Designing a minibinder against Arabidopsis prolyl 4-hydroxylase 1

This site posed the problem of covering greasy side chains while also satisfying the backbone hydrogen-bonding groups of an exposed strand edge, with charged residues close by. The target was the Fe2OG dioxygenase domain of prolyl 4-hydroxylase 1 from Arabidopsis thaliana. All structures and binding effects described here were computed, not measured.

Target sequence: NGELIQVLRYEPQQFYKPHHDYFADTFNLKRGGQRVATMLMYLTDDVEGGETYFPLAGDGDCTCGGKIMKGISVKPTKGDAVLFWSMGLDGQSDPRSIHGGCEVLSGEKWSATKWMRQ

Starting binder, 93 residues: GEYFKEYDNILVYEENPPEYSDESDEELEEAFIKAAAALFKKRLRNKLEYYKPYLSPGDREKFEKMRQEMIKEFREMLRKAFKEFRRLLKLLQ

This is the structural model for those sequences.
């Protein structure tokens, strides 16, 4: 099965609520099968906010679109990437992979996502 | 040392880590792939250990071979992902 890359552009004041890639795939199972891991790749620099936020990961605080939040966040630095497992070993979703896009405060955020299937 | 940050099931690749500024991109990518494969290997081992008491020796061999193949495929997918990543970075210059 082929692997998919999706390129996304985010404008200021856009945000994405935390979600599972597992849930997002229900409508796309016929297209690419079930996802087990996701690699999110950052393509642009000079972005304020726009972090990728994992509310159920870690045990500390982070910054998300200018706000202090529980969990971890990853700044969208050009050339950086985030890899996370969305499916657990028991075949169910891993809640620690729940993630969202923090509000972009300034700049233009572009990212690419590659879903890795069973 | 570590070329990346790790949180539970989340691994962050940093292209220009402060501690390793003289590393090549290929060295950083391979270190990340090695770490990611180790984490994947650990997840697969836990599954095998759970089912192991219920498996014949022949079935255990099949699972181990399948495990090795899955890790190999995962490494290959990551290498392809980095190749595509670099291509996209060039296109958006």

In the starting model, the binder's second strand and the loop before it paired with the target's backbone at Ala81, Leu83 and Trp85. The first binder helix lay over the target's Leu83 and Trp85, and the second ran across its Met116, Met39, Met41 and Leu43. Each variant carried mutations in the binder and was compared with the running best, initially the starting design.

Tyrosine 7 to arginine with glutamate 15 to isoleucine was computed to be strongly unfavorable. Arg7, in the first strand, kept the contact with target Ile72 and added a hydrogen bond to the backbone of target Ser73. Loop residue 15, however, lost its backbone hydrogen bond to target Asp80, and binder Asn9 lost its bonds to target Trp85. Loosening at both ends of the strand pairing may have outweighed the new bond.

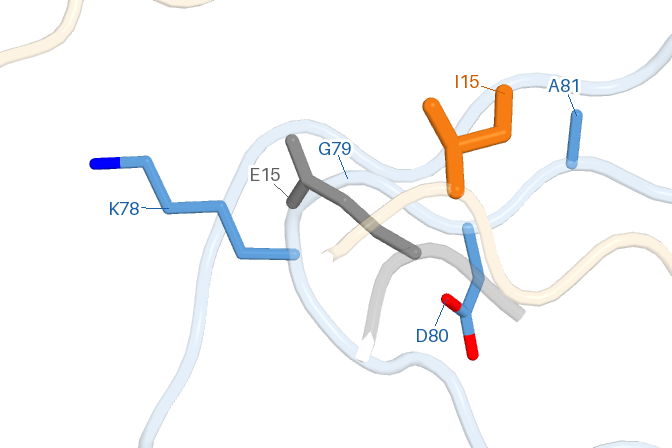
Glutamate 15 to isoleucine near target Gly79, Asp80 and Ala81, with the old side chain gray, the new one orange and target residues blue. Only one of the repeated predictions is pictured each time, with dashes for its possible hydrogen bonds; the text goes by what most predictions agree on, which may be fewer bonds.

Aspartate 8 to isoleucine, phenylalanine 32 to valine and leucine 78 to arginine together gave a far poorer predicted binder, which could not be placed reliably on the target. Loop residue Asp8 had touched target Arg96 and bonded to the backbone of target Gly58. Binder Phe32 and Leu78, one from each helix, had both covered target Leu83, so shrinking one and charging the other plausibly spoiled a shared hydrophobic patch.

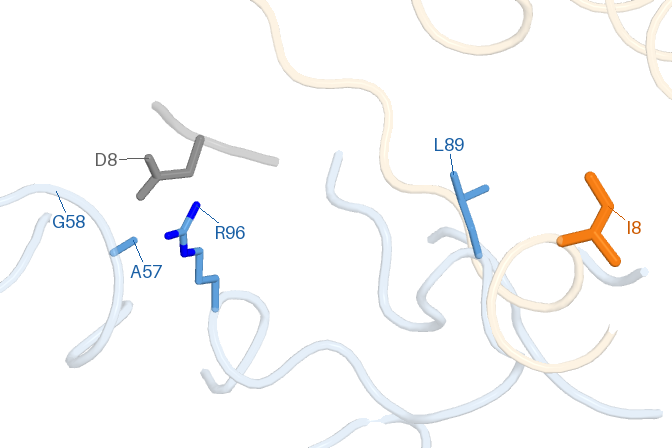
Aspartate 8 to isoleucine near target Gly58 and Arg96, with the variant laid onto the earlier design's pose.

Phenylalanine 4 to tyrosine with phenylalanine 40 to arginine left predicted binding about the same. Loop position 4 had no persistent target contact with either ring. In the first helix, Phe40 had only grazed target Trp85, while Arg40 reached target Val36, suggesting that this position did not need an aromatic group. Neither mutation was kept.

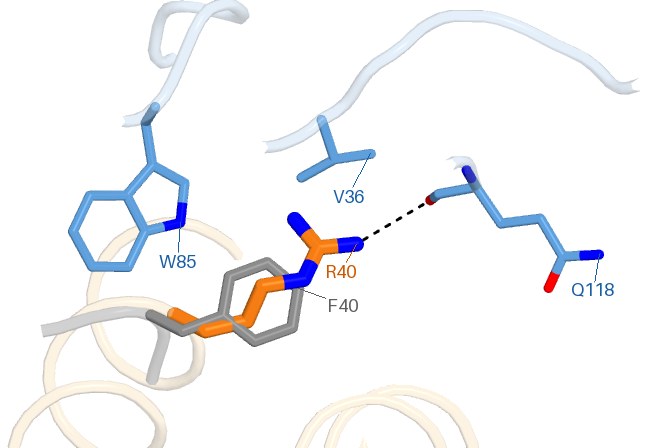
Phenylalanine 40 to arginine near target Val36, Trp85 and Gln118.

Changing tyrosine 13 to isoleucine and alanine 81 to isoleucine was expected to hurt. Strand residue 13 kept its backbone pairing with target Ala81 but no longer lay against target Asp80. In the second helix, the larger Ile81 added target Met39 and Met41 to the existing Lys114 contact. That extra packing may have been offset by losses elsewhere, including binder Leu78's contact with target Met116.

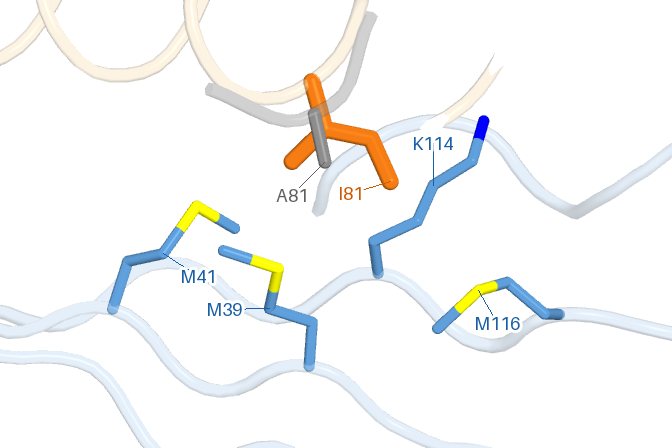
Alanine 81 to isoleucine among target Met39, Met41, Lys114 and Met116.

A much poorer predicted binder came from lysine 47 to alanine with leucine 88 to lysine. Position 47, in the first helix, only brushed target Leu89 before and after. Leu88, in the second, had nestled among target Ile5, Val7 and Leu43, whereas lysine retained only Val7. Putting a charge into this greasy cluster was the likelier cause.

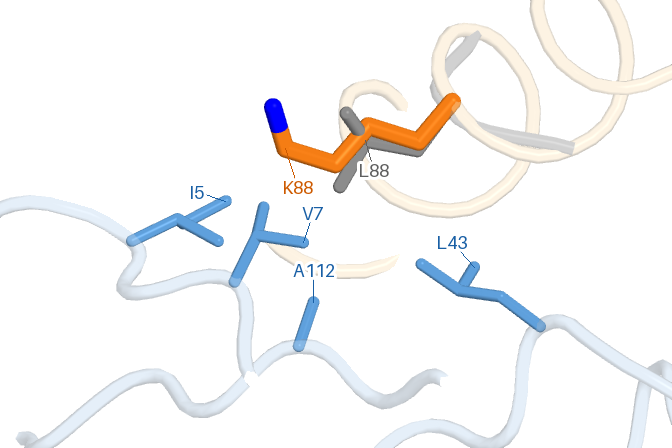
Leucine 88 to lysine beside target Ile5, Val7 and Leu43.

Alanine 36 to tryptophan with phenylalanine 82 to glutamate was expected to hurt badly, and no dependable binding arrangement emerged. Ala36, in the first helix, had sat just beside target Leu83 and Trp85, where there may have been no room for an indole. Phe82, in the second, had rested against target Met39, a poor partner for a carboxylate. Either change could have been responsible.

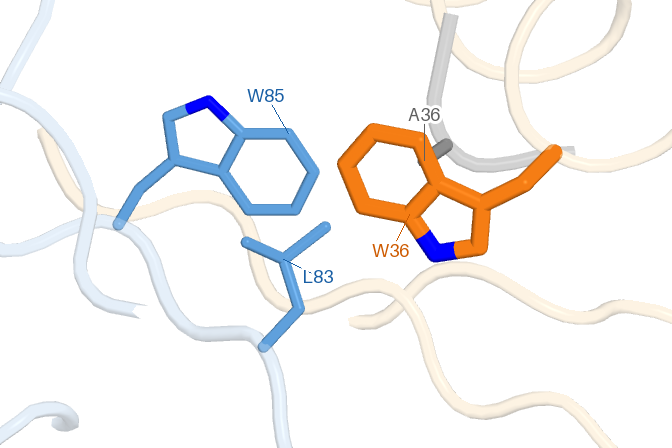
Alanine 36 to tryptophan near target Leu83 and Trp85, with the variant laid onto the earlier design's pose.

Pairing isoleucine 10 to methionine with leucine 88 to valine was computed to be very unfavorable. On the second strand, Met10 kept target Phe54 and Phe84 but traded Ile72 for Val82. The shorter Val88 reached only target Leu43, giving up Ile5 and Val7. Both replacements were nonpolar, so shape and reach appeared to matter as well as greasiness.

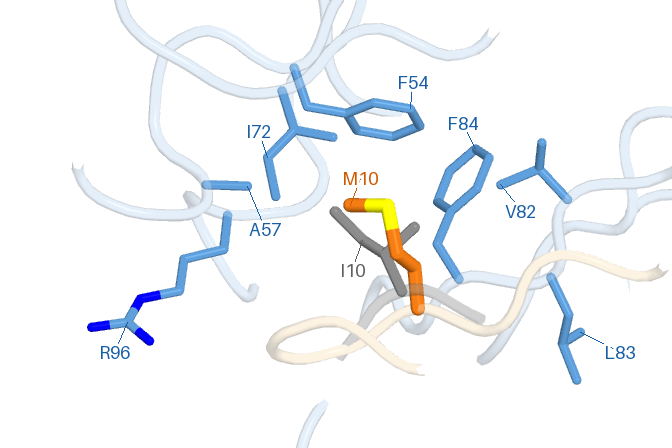
Isoleucine 10 to methionine among target Phe54, Ile72, Val82 and Phe84.

Leucine 11 to phenylalanine, lysine 47 to arginine and alanine 81 to isoleucine together made a better predicted binder. Phe11 preserved the strand's backbone pairing with target Leu83 and added ring contacts with Leu83 and Trp85. Arg47 leaned against target Leu89 and hydrogen-bonded to its backbone, while Ile81 added target Met41 to its Lys114 contact. All three were carried forward in the new running best. None could be credited alone, particularly as Ile81 had also appeared in a poorer variant.

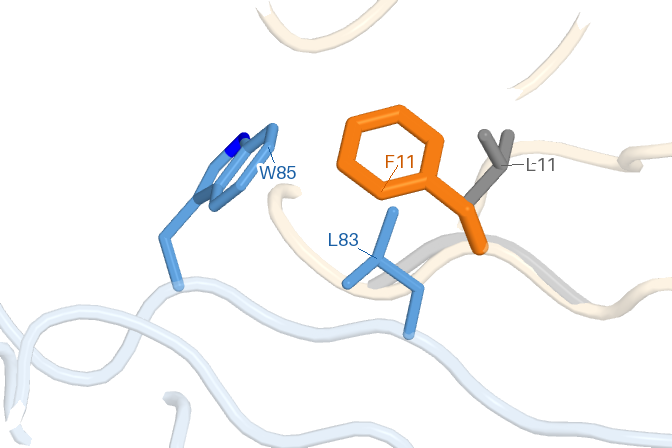
Leucine 11 to phenylalanine beside target Leu83 and Trp85.

The combination of glutamate 14 to tyrosine, isoleucine 81 to leucine and leucine 89 to tyrosine was computed to be unfavorable. Loop residue 14 remained marginal to target Asp80. Leu81 kept target Lys114 but exchanged Met41 for Ile5 and Met39. Further along the second helix, Tyr89 retained target Lys78 and Gly79 but lost Leu43. The helix may have fitted the target's Met41 and Leu43 less snugly.

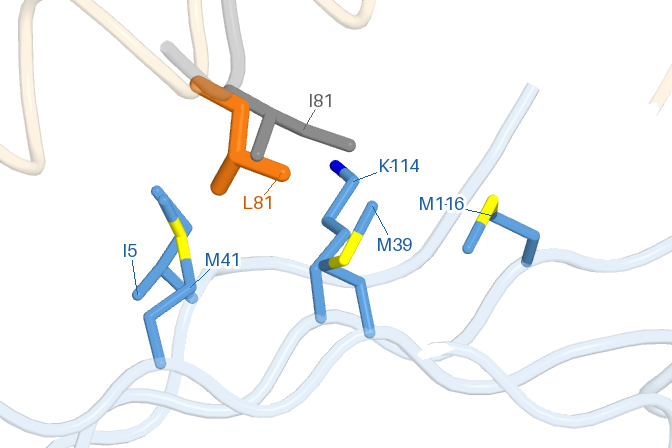
Isoleucine 81 to leucine among target Ile5, Met39, Met41 and Lys114.

Aspartate 8 to tyrosine, tyrosine 13 to lysine and glutamate 14 to alanine were together expected to hurt severely, leaving the binder's placement uncertain. The mutations removed an acid beside target Arg96, a ring that had lain against target Asp80 and Ala81, and another acid that hardly met the target. The first two seemed the more likely costs, though no new contacts could be assessed.

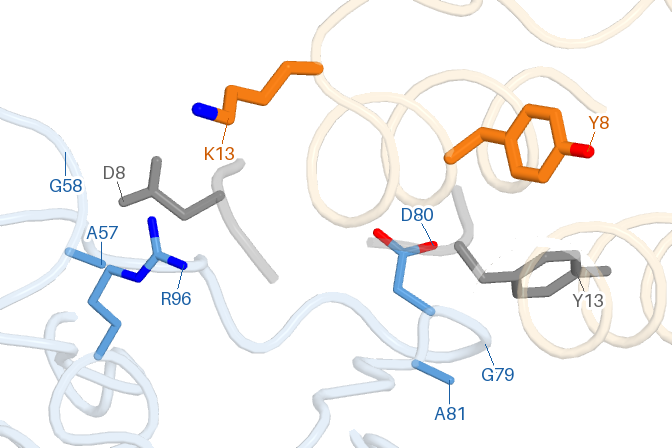
Aspartate 8 to tyrosine and tyrosine 13 to lysine near target Gly58, Asp80, Ala81 and Arg96, with the variant laid onto the earlier design's pose.

Glutamate 14 to arginine with lysine 62 to arginine yielded a poorer predicted binder. Arg14 made closer contact with target Asp80, an apparently good charge match, and position 62 in the second helix stayed clear of the target. These local contacts did not explain the result, although binder Phe11 did lose its ring contacts with target Leu83 and Trp85.

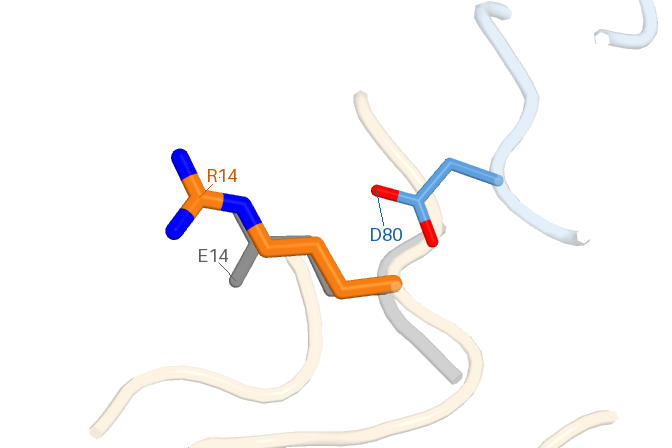
Glutamate 14 to arginine beside target Asp80.

Asparagine 9 to lysine with glutamate 84 to aspartate was computed to be highly unfavorable. Asn9, in the loop entering the second strand, had hydrogen-bonded to the backbone of target Trp85 and to target Asp94. Lysine lost those bonds and brought a positive charge close to target Arg96. Helix residue 84 still touched target Ile5, so the disrupted polar network was the more plausible cause.

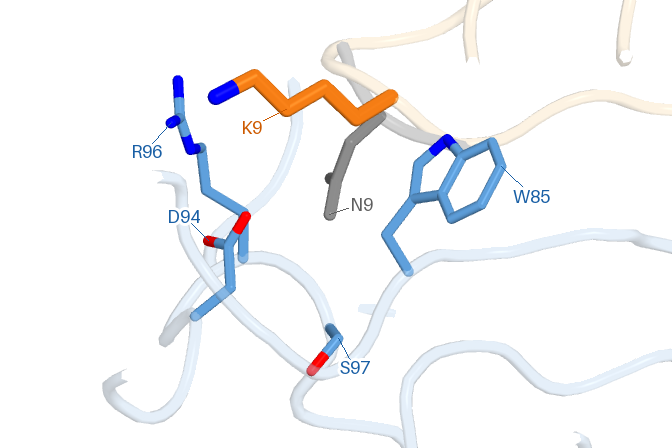
Asparagine 9 to lysine near target Trp85, Asp94 and Arg96.

With tyrosine 13 to phenylalanine and phenylalanine 85 to arginine, the design was a far poorer predicted binder. Phe13 stayed paired with target Ala81 but lost the Asp80 contact. In the second helix, Phe85 had spanned target Met41, Leu43 and Gly79. Arginine kept Met41 and bonded to the Gly79 backbone but left Leu43, probably a poor exchange for a broad nonpolar ring.

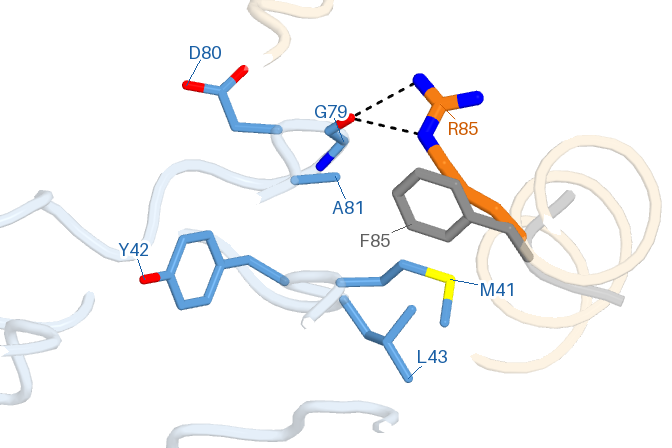
Phenylalanine 85 to arginine among target Met41, Leu43 and Gly79.

Phenylalanine 11 to asparagine, glutamate 15 to aspartate and glutamate 84 to phenylalanine were jointly computed to be very unfavorable, and the model settled on no trustworthy complex. Asparagine removed the ring covering target Leu83 and Trp85, and it generally suits strands poorly. The other mutations altered residues that had met target Asp80 and Ile5, so the cause remained unresolved.

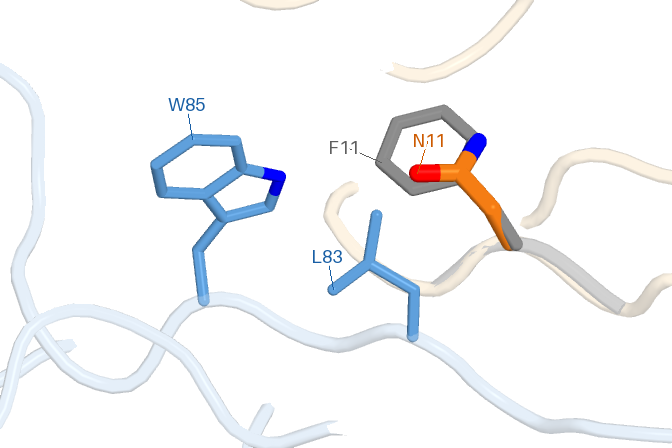
Phenylalanine 11 to asparagine beside target Leu83 and Trp85.

Combining tyrosine 7 to glutamate, asparagine 9 to serine and phenylalanine 11 to tryptophan was expected to hurt greatly. Glu7 left target Ile72 for Arg96, which binder Asp8 no longer touched. Ser9 kept the backbone pairing with target Trp85 and bonded to Asp94 and Arg96, but lacked asparagine's additional bond to the Trp85 backbone. Trp11 stayed paired with target Leu83 yet lost the ring contacts. Intact backbone pairing apparently could not make up for the lost packing.

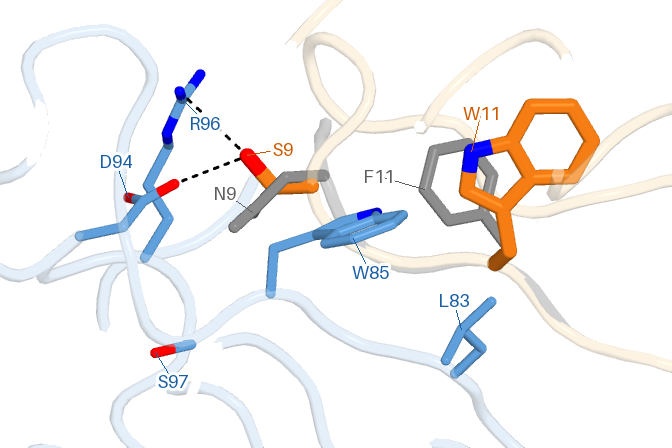
Asparagine 9 to serine and phenylalanine 11 to tryptophan near target Leu83, Trp85, Asp94 and Arg96.

Leucine 39 to lysine with leucine 92 to proline produced a much poorer predicted binder. Lys39, in the first helix, made closer contact with target Trp85, though it brought a charge to a nonpolar patch. Leu92 had touched target Leu43 and Trp110, and proline held neither. Lacking a backbone NH, proline may also have frayed the end of the second helix.

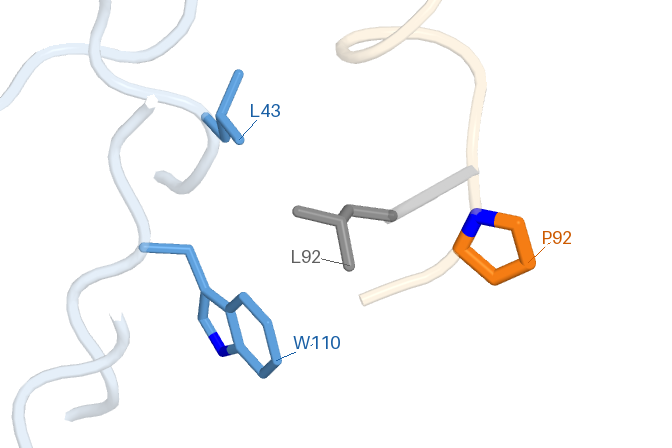
Leucine 92 to proline near target Leu43 and Trp110.

Phenylalanine 40 to glutamine with leucine 92 to phenylalanine was computed to be favorable. Gln40 replaced a nonpolar contact with target Trp85 with a hydrogen bond. Phe92 kept target Leu43 and Trp110, extended to Thr44, and made a backbone hydrogen bond to target Lys78. The larger ring plausibly seated the helix end more firmly, although the two contributions were not separated. Both mutations entered the running best.

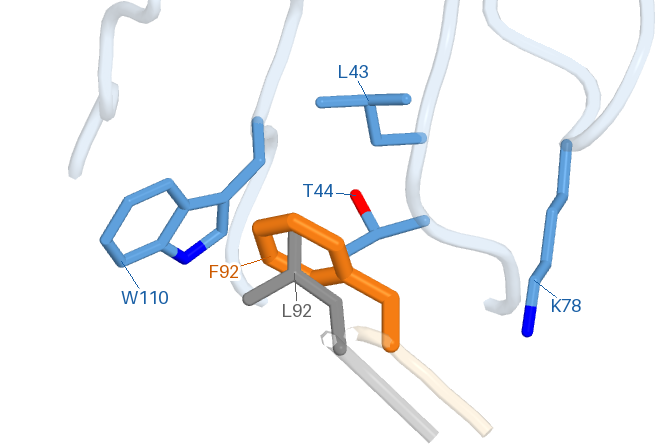
Leucine 92 to phenylalanine among target Leu43, Thr44, Lys78 and Trp110.

That variant was the best overall and a far better predicted binder than the start, with a confidently modelled interface. It carried Phe11, Gln40, Arg47, Ile81 and Phe92, although Arg47 was not among its steady target contacts.

Final binder sequence: GEYFKEYDNIFVYEENPPEYSDESDEELEEAFIKAAAALQKKRLRNRLEYYKPYLSPGDREKFEKMRQEMIKEFREMLRKIFKEFRRLLKLFQ

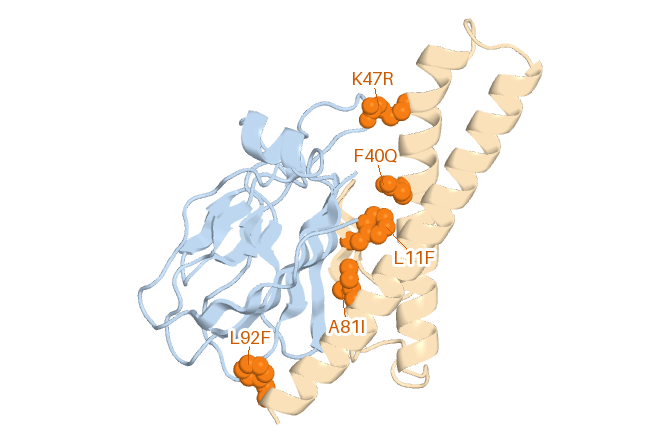
The whole final complex, with the target pale blue, the binder pale orange and side chains that differ from the start as orange spheres.

Taken together, the predictions favored a binder strand paired with the target's Ala81 to Trp85 edge and flanked by well-fitted hydrophobic groups. Along that stretch they favored binder Tyr7 and Ile10 against target Ile72, Asp8 beside target Arg96, Asn9 bonding to target Trp85 and Asp94, Phe11 over target Trp85, and Tyr13 at target Ala81. The first helix was best served by Phe32 over target Leu83, with a small residue at 36 and glutamine at 40 beside target Trp85. The second called for a nonpolar face of Leu78, Ile81, Phe82, Phe85, Leu88, Leu89 and Phe92, covering the target from Met116 across Met39 and Met41 to Leu43 and Trp110.

The predictions argued against charges on that face, a shorter side chain at binder position 88, proline at 92, lysine at 9, and tryptophan at 11 or 36. Because every variant combined mutations, these preferences remained inferences. New polar contacts generally did not rescue predicted binding when strand pairing or hydrophobic coverage was lost.